# A nanobody against a Spirochaetota stress responsive protein

The starting design is a nanobody that the prediction cannot place with confidence anywhere on its target, a stress responsive protein from Spirochaetota. All structures and binding outcomes here are computed, and none is measured.

Target sequence (possibly one domain of the protein): MLRHIVMWKLKGSIVERKENSQKISDLLNGLKGKVPSIKELTISINSNKAPIDNWDVMLDTTFESFEALGEYQIHPLHKEVATVISNLREARSCIDFEF

Starting nanobody: QVQLQESGGGLVQAGGSLTLSCAVSGLDLDNYDTGWFRQAPGKEREFVAAISGSGGSTYYTDSVKGRFTISRDNAKNTVFLQMNSLKPEDTAVYYCAAGLDDDFYNVYSEKYYDYWGQGTQVTVSS

Here is the predicted structure of the unmutated complex.
Amino acid sequence: MLRHIVMWKLKGSIVERKENSQKISDLLNGLKGKVPSIKELTISINSNKAPIDNWDVMLDTTFESFEALGEYQIHPLHKEVATVISNLREARSCIDFEF
Amino acid sequence: QVQLQESGGGLVQAGGSLTLSCAVSGLDLDNYDTGWFRQAPGKEREFVAAISGSGGSTYYTDSVKGRFTISRDNAKNTVFLQMNSLKPEDTAVYYCAAGLDDDFYNVYSEKYYDYWGQGTQVTVSS
């Protein structure tokens, strides 16, 4: 099994970052059941009680393999979501690990 | 509007060198992986080389390793392919391509790249 964790830091004001974090969460949750290679998908948003300089949104996904991750990443629905995120993000980080 | 424009193709004798350039407009190369593909007459388009948007990692197909070098100049928004020790088998139309830098596992696949140039002909005579 492979775990793919991505975090984004978003552009804009505090209000814009919170609104766009929710937009990203909705778009990514919309991939559940539509992209066959996804085994598990969870989105987390930085808490309103946490420091505002923390990163804004995290994706936590599980795949059977690196091949399955590759199928997800080239999937047309994922590419549409990735394009929207790319316009909203200031930075992206990622870790991939087997378990 | 995103545009990729290749230049630098032409006719060269075997053992010679060419430098291909890809001028990119409408996107920031810092966020994109870029690559070169080629299509010989009667063959499928194949991967040649790629360079990642972050970190500048490079990837090559086995048949060009040690002969071809991919590089980029982000200030000029331009990608280069230096081709040395050219062989007749390198004769092809060469295409520049770009895809979002969030998937280095797929840099070898045409499906990864969203933007493509028109291609430039490289002909290597024996």

Residues are numbered sequentially along each chain, without an antibody numbering scheme. Every mutation is in the nanobody, and each mutant is compared with its parent, the best design so far.

## CDR3 and the target's strands

The first mutant changes CDR3: L to F at position 100, D to S at 102 and D to E at 103. These mutations are predicted to loosen binding. Neither mutant nor parent has a reliable pose, so contacts cannot explain the difference, and the starting design stays.

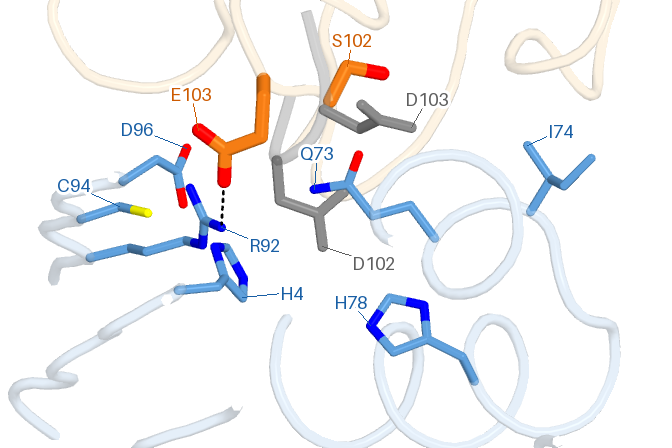
D to S at 102 and D to E at 103 near target R92 and D96, with old side chains gray, new ones orange and target residues blue. Here and below, any dashes link polar atoms that lie close in one sampled model; the discussion ignores those that don't recur across predictions.

With G to R at position 56 and D to E at 102, the predicted interaction gains strength. A pose emerges in which E102 forms a salt bridge with R92, on a target strand, while R56 in CDR2 makes no lasting contact. Glutamate's extra methylene may help its charge reach the arginine, though neither mutation is tested alone. Both carry forward.

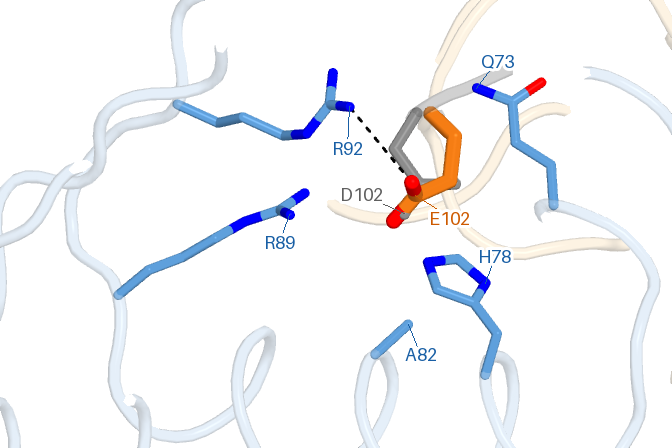
D to E at 102, with target Q73, H78 and R92.

On this prediction, D to N at position 101, Y to N at 105 and Y to F at 113 would make binding weaker. In the parent, D101 grazes target R89 and R92, and Y113 grazes target K79. Y105 does more, packing on target F66, L69 and D96 and hydrogen bonding to D96. The mutant has no dependable pose, plausibly because asparagine cannot replace that ring. The parent stays.

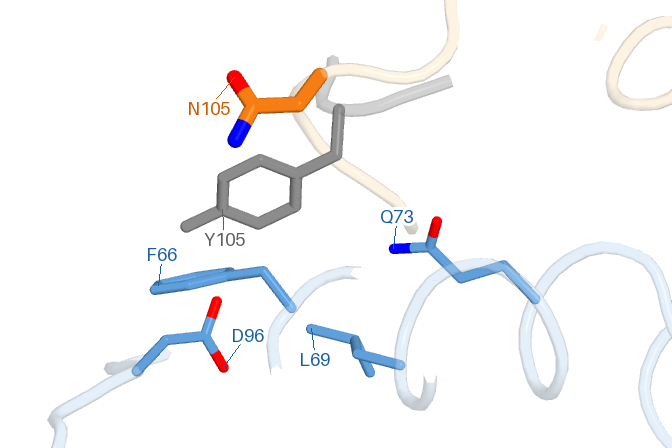
Y to N at 105, with target F66, L69, Q73 and D96.

## CDR3 across the helices and strands

The mutant with T to M at position 34 and N to F at 106 is probably a stronger binder than its parent. Position 34, in CDR1, stays clear of the target. N106 hydrogen bonds to the backbone of target G70 and packs on I74, whereas F106 lies on target L69 and G70, and Y105 gives up L69. Glycine leaves a helix surface exposed, which may suit a flat ring. Both mutations are kept.

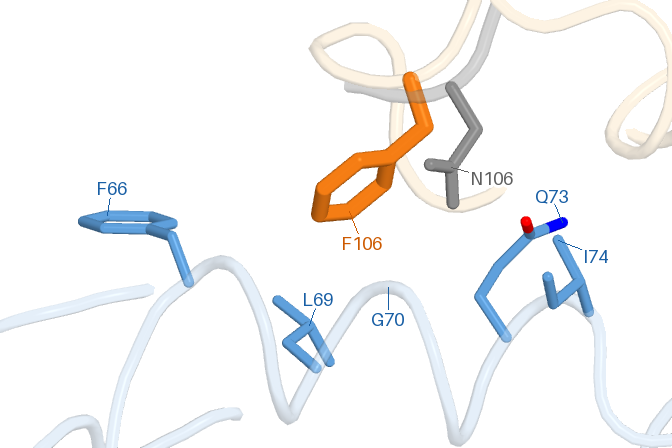
N to F at 106, with target L69, G70 and I74.

For L to I at position 100, Y to N at 105 and F to D at 106, the predicted effect is strongly unfavorable. The parent packs L100 on target A82 and T83, Y105 on F66, and F106 on L69 and G70. The mutant cannot be placed reliably and is dropped. Replacing neighboring rings with small polar groups probably strips away much of the nonpolar contact.

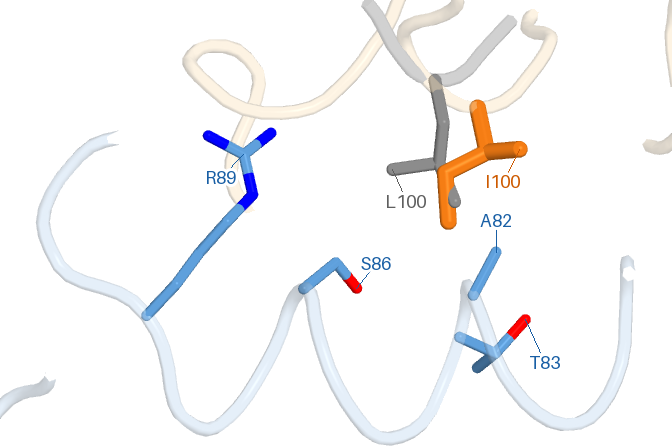
L to I at 100, with target A82, T83, S86 and R89.

The modeled complex suggests that D to E at position 101 with E to S at 102 loosens binding. E101 forms salt bridges with target R89 and R92, which D101 only brushes. However, the parent's E102, which now packs on target R92 and makes a backbone hydrogen bond to it, becomes a serine that merely grazes Q73. F106 also loses target L69. New salt bridges do not guarantee a net gain, and the parent stays.

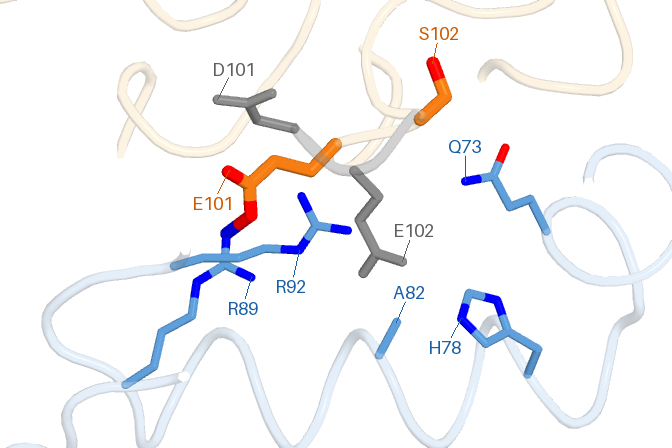
D to E at 101 and E to S at 102, with target Q73, R89 and R92.

Introduced together, D to N at position 103, V to P at 107 and S to K at 109 tighten predicted binding. D103 packs on target Q73 but sits near the like charge of target D96. Neutral N103 hydrogen bonds to target R92 and packs on C94, so relief of repulsion is a reasonable inference. Positions 107 and 109 make no steady contact before or after.

The neighbors shift too: E102 moves its backbone hydrogen bond from target R92 to Q73, Y105 gains target L69 and Q73, and F106 loses L69. This mutant becomes the parent.

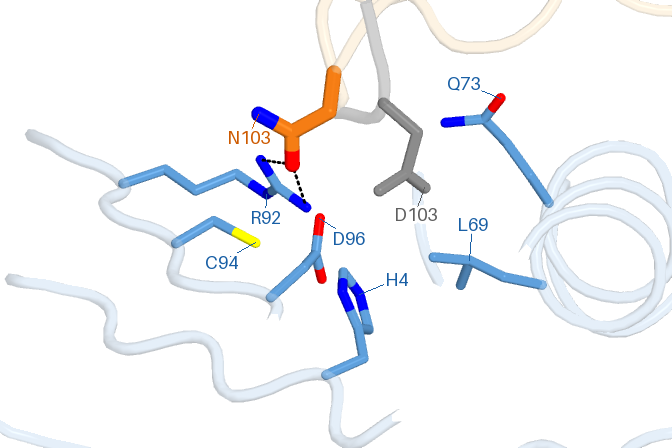
D to N at 103, with target Q73, R92, C94 and D96.

With N to L at position 103, F to Y at 106 and K to M at 111, the predicted interaction loses much of its strength. L103 makes none of the asparagine's contacts with target R92 and C94. Y106 only skims target F66, E67 and G70, where F106 packs on F66 and G70, perhaps because the hydroxyl fits poorly. M111 keeps the lysine's packing on target I74 and backbone hydrogen bond to K79, making it the least likely cause. The mutant is set aside.

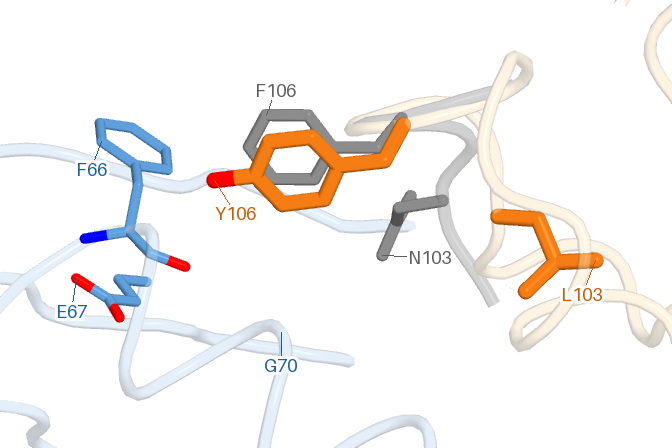
N to L at 103 and F to Y at 106, with the old binder laid onto the new pose beside target F66, E67 and G70.

Changing E to D at position 102, Y to A at 112 and Y to L at 113 is expected to make binding much weaker. E102 hydrogen bonds to target H78 and, through backbone, to Q73, while the shorter D102 makes only glancing contact. A112 loses the tyrosine's packing on target Q73, and L113 loses a faint contact with K79. D101 gains a salt bridge to target R89, but N103 leaves R92 and C94, and Y105 stops packing on D96. The parent stays.

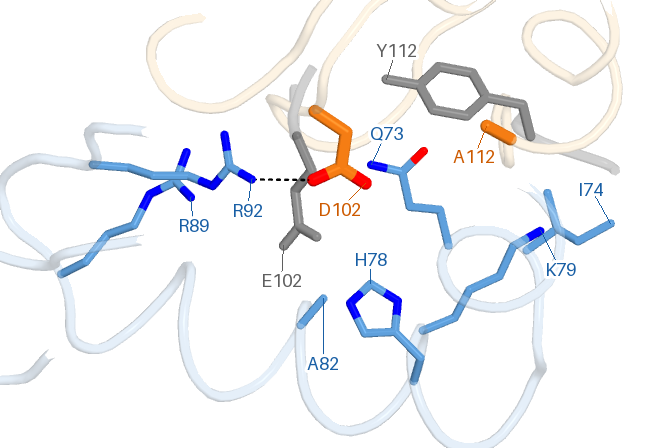
E to D at 102 and Y to A at 112, with target Q73, I74, H78 and K79.

The mutant with L to G at position 100, Y to S at 112 and Y to N at 113 is probably a far weaker binder. Small residues replace the leucine on target A82 and T83, the ring on Q73 and the ring near K79, and no trustworthy pose remains. Lost packing, and perhaps a more flexible loop, could explain this. None of these mutations is kept.

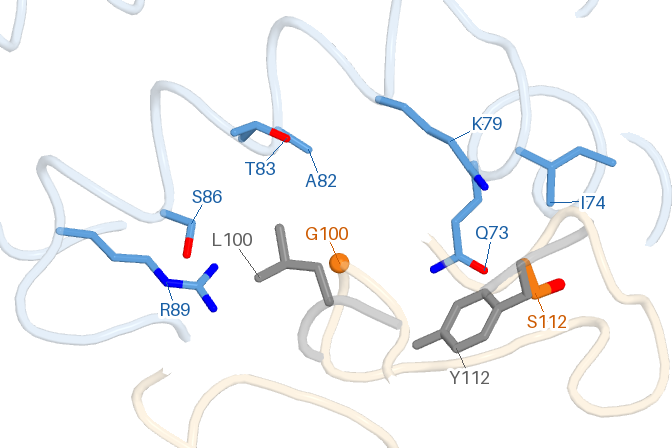
L to G at 100 and Y to S at 112, with target Q73, A82 and T83.

## CDR1, CDR3 and the rim of the site

For L to F at position 29, D to N at 33 and Y to F at 112, the computed effect on binding is favorable. Neither CDR1 position contacts the target steadily, before or after. Y112 packs on target Q73, while F112, lacking the hydroxyl, settles on the nonpolar G70 and I74. N31 gains a hydrogen bond to the backbone of target S86 and D101 a salt bridge to R89, although N103 loses R92 and C94. The credit cannot be divided, and all three mutations carry forward.

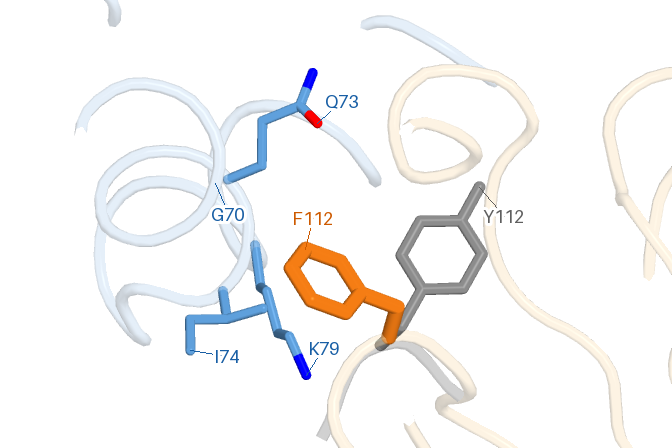
Y to F at 112, with target G70, Q73 and I74.

The model suggests that D to N at position 28 with D to S at 30 leaves binding about the same. D28 only brushes target K11, and D30, like both replacements, makes no stable contact. These CDR1 charges seem to contribute little, and the parent is retained.

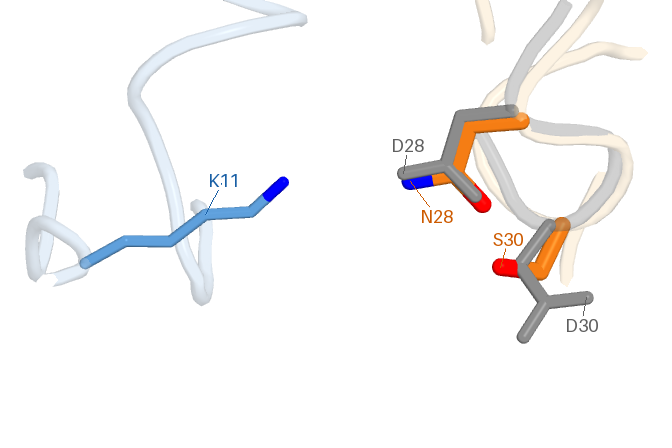
D to N at 28 and D to S at 30, with target K11.

Built into the parent, N to Y at position 31, D to L at 101 and F to D at 112 greatly loosen predicted binding. They replace the asparagine on target S86 and R89, remove the charge paired with R89, and put a charge where a ring covers G70 and I74. Any of these could explain why the pose becomes uncertain. The parent stays.

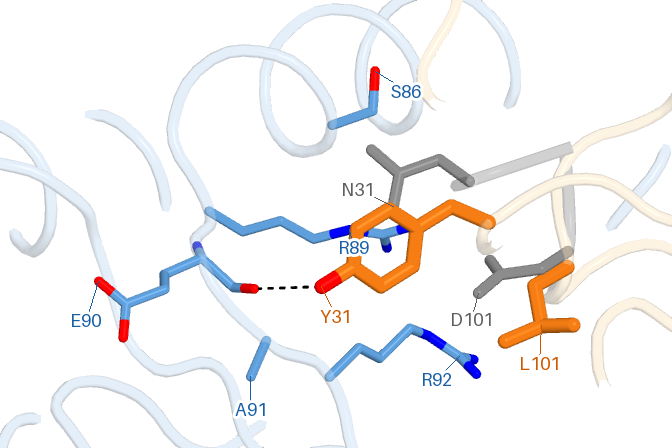
N to Y at 31 and D to L at 101, with target S86 and R89.

With L to F at position 100 and D to Q at 114, the modeled interaction loses a great deal of strength. F100 packs on target A82 and T83, where L100 now packs only on A82. But neutral Q114 gives up the aspartate's salt bridge to target K79, and N31 loses its hydrogen bond to S86. The lost charge pair may matter, or the larger ring may displace CDR1. Neither mutation is kept.

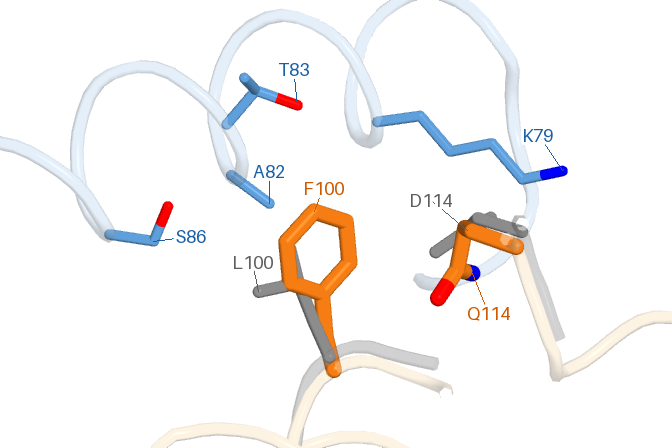
L to F at 100 and D to Q at 114, with target K79, A82 and T83.

On this prediction, E to Q at position 102, Y to W at 105 and F to W at 106 would make binding far weaker. In the parent, E102 bonds to target Q73 and H78, Y105 to D96, and both rings pack on F66. The mutant has no convincing pose and is dropped. Tryptophans may be too bulky here, though the lost charge at 102 could also contribute.

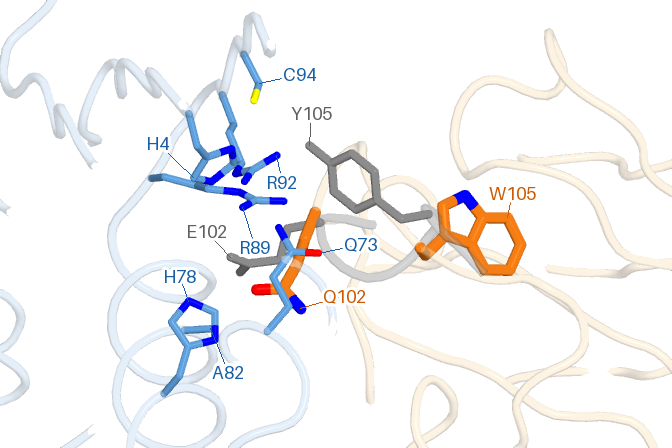
E to Q at 102 and Y to W at 105, with target H4, Q73, H78 and R92.

The mutant with N to H at position 31, D to Q at 101 and K to Y at 111 is probably the weaker binder. H31 keeps the asparagine's contacts and adds hydrogen bonds to target S86 and R89. Y111 still packs on target I74 and adds a backbone hydrogen bond to K79, while D28 gains a salt bridge to K11. Yet Q101 trades the salt bridge with target R89 for a hydrogen bond, and E102 loses H78. Those losses may outweigh the gains, and the parent stays.

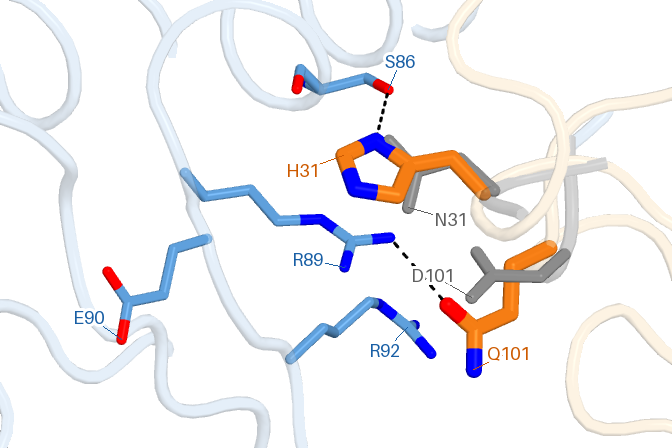
N to H at 31 and D to Q at 101, with target S86 and R89.

## What the target wants

The best design is the mutant that introduced F29, N33 and F112. It also carries M34, R56, E102, N103, F106, P107 and K109. It is predicted to bind far better than the start, with a moderately confident interface.

Final nanobody: QVQLQESGGGLVQAGGSLTLSCAVSGLDFDNYNMGWFRQAPGKEREFVAAISGSGRSTYYTDSVKGRFTISRDNAKNTVFLQMNSLKPEDTAVYYCAAGLDENFYFPYKEKFYDYWGQGTQVTVSS

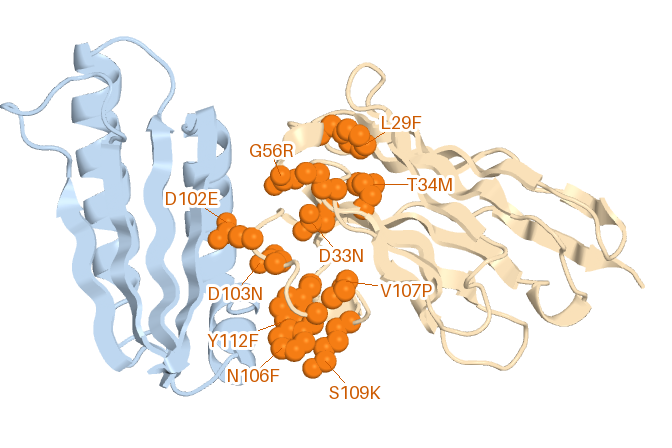
The final complex, with the target pale blue, the nanobody pale orange and side chains that differ from the start as orange spheres.

The predictions favor a CDR3 that covers the target's helices with rings. Y105 spans target F66, L69 and Q73 and hydrogen bonds to D96, F106 covers F66 and G70, and F112 covers G70 and I74. L100 adds packing on target A82, and K111 on I74.

Around that patch, they favor acidic side chains: D101 for target R89, D114 for K79, and the longer E102 for H78. N31 supplies a hydrogen bond to the backbone of target S86. At 103, which can approach target D96, a neutral polar residue fares best.

The predictions argue against small or charged replacements for the rings, tryptophans at 105 and 106, shortening or neutralizing E102, and removing the charge at 101 or 114. Because every mutant combines mutations, each of these preferences remains an inference.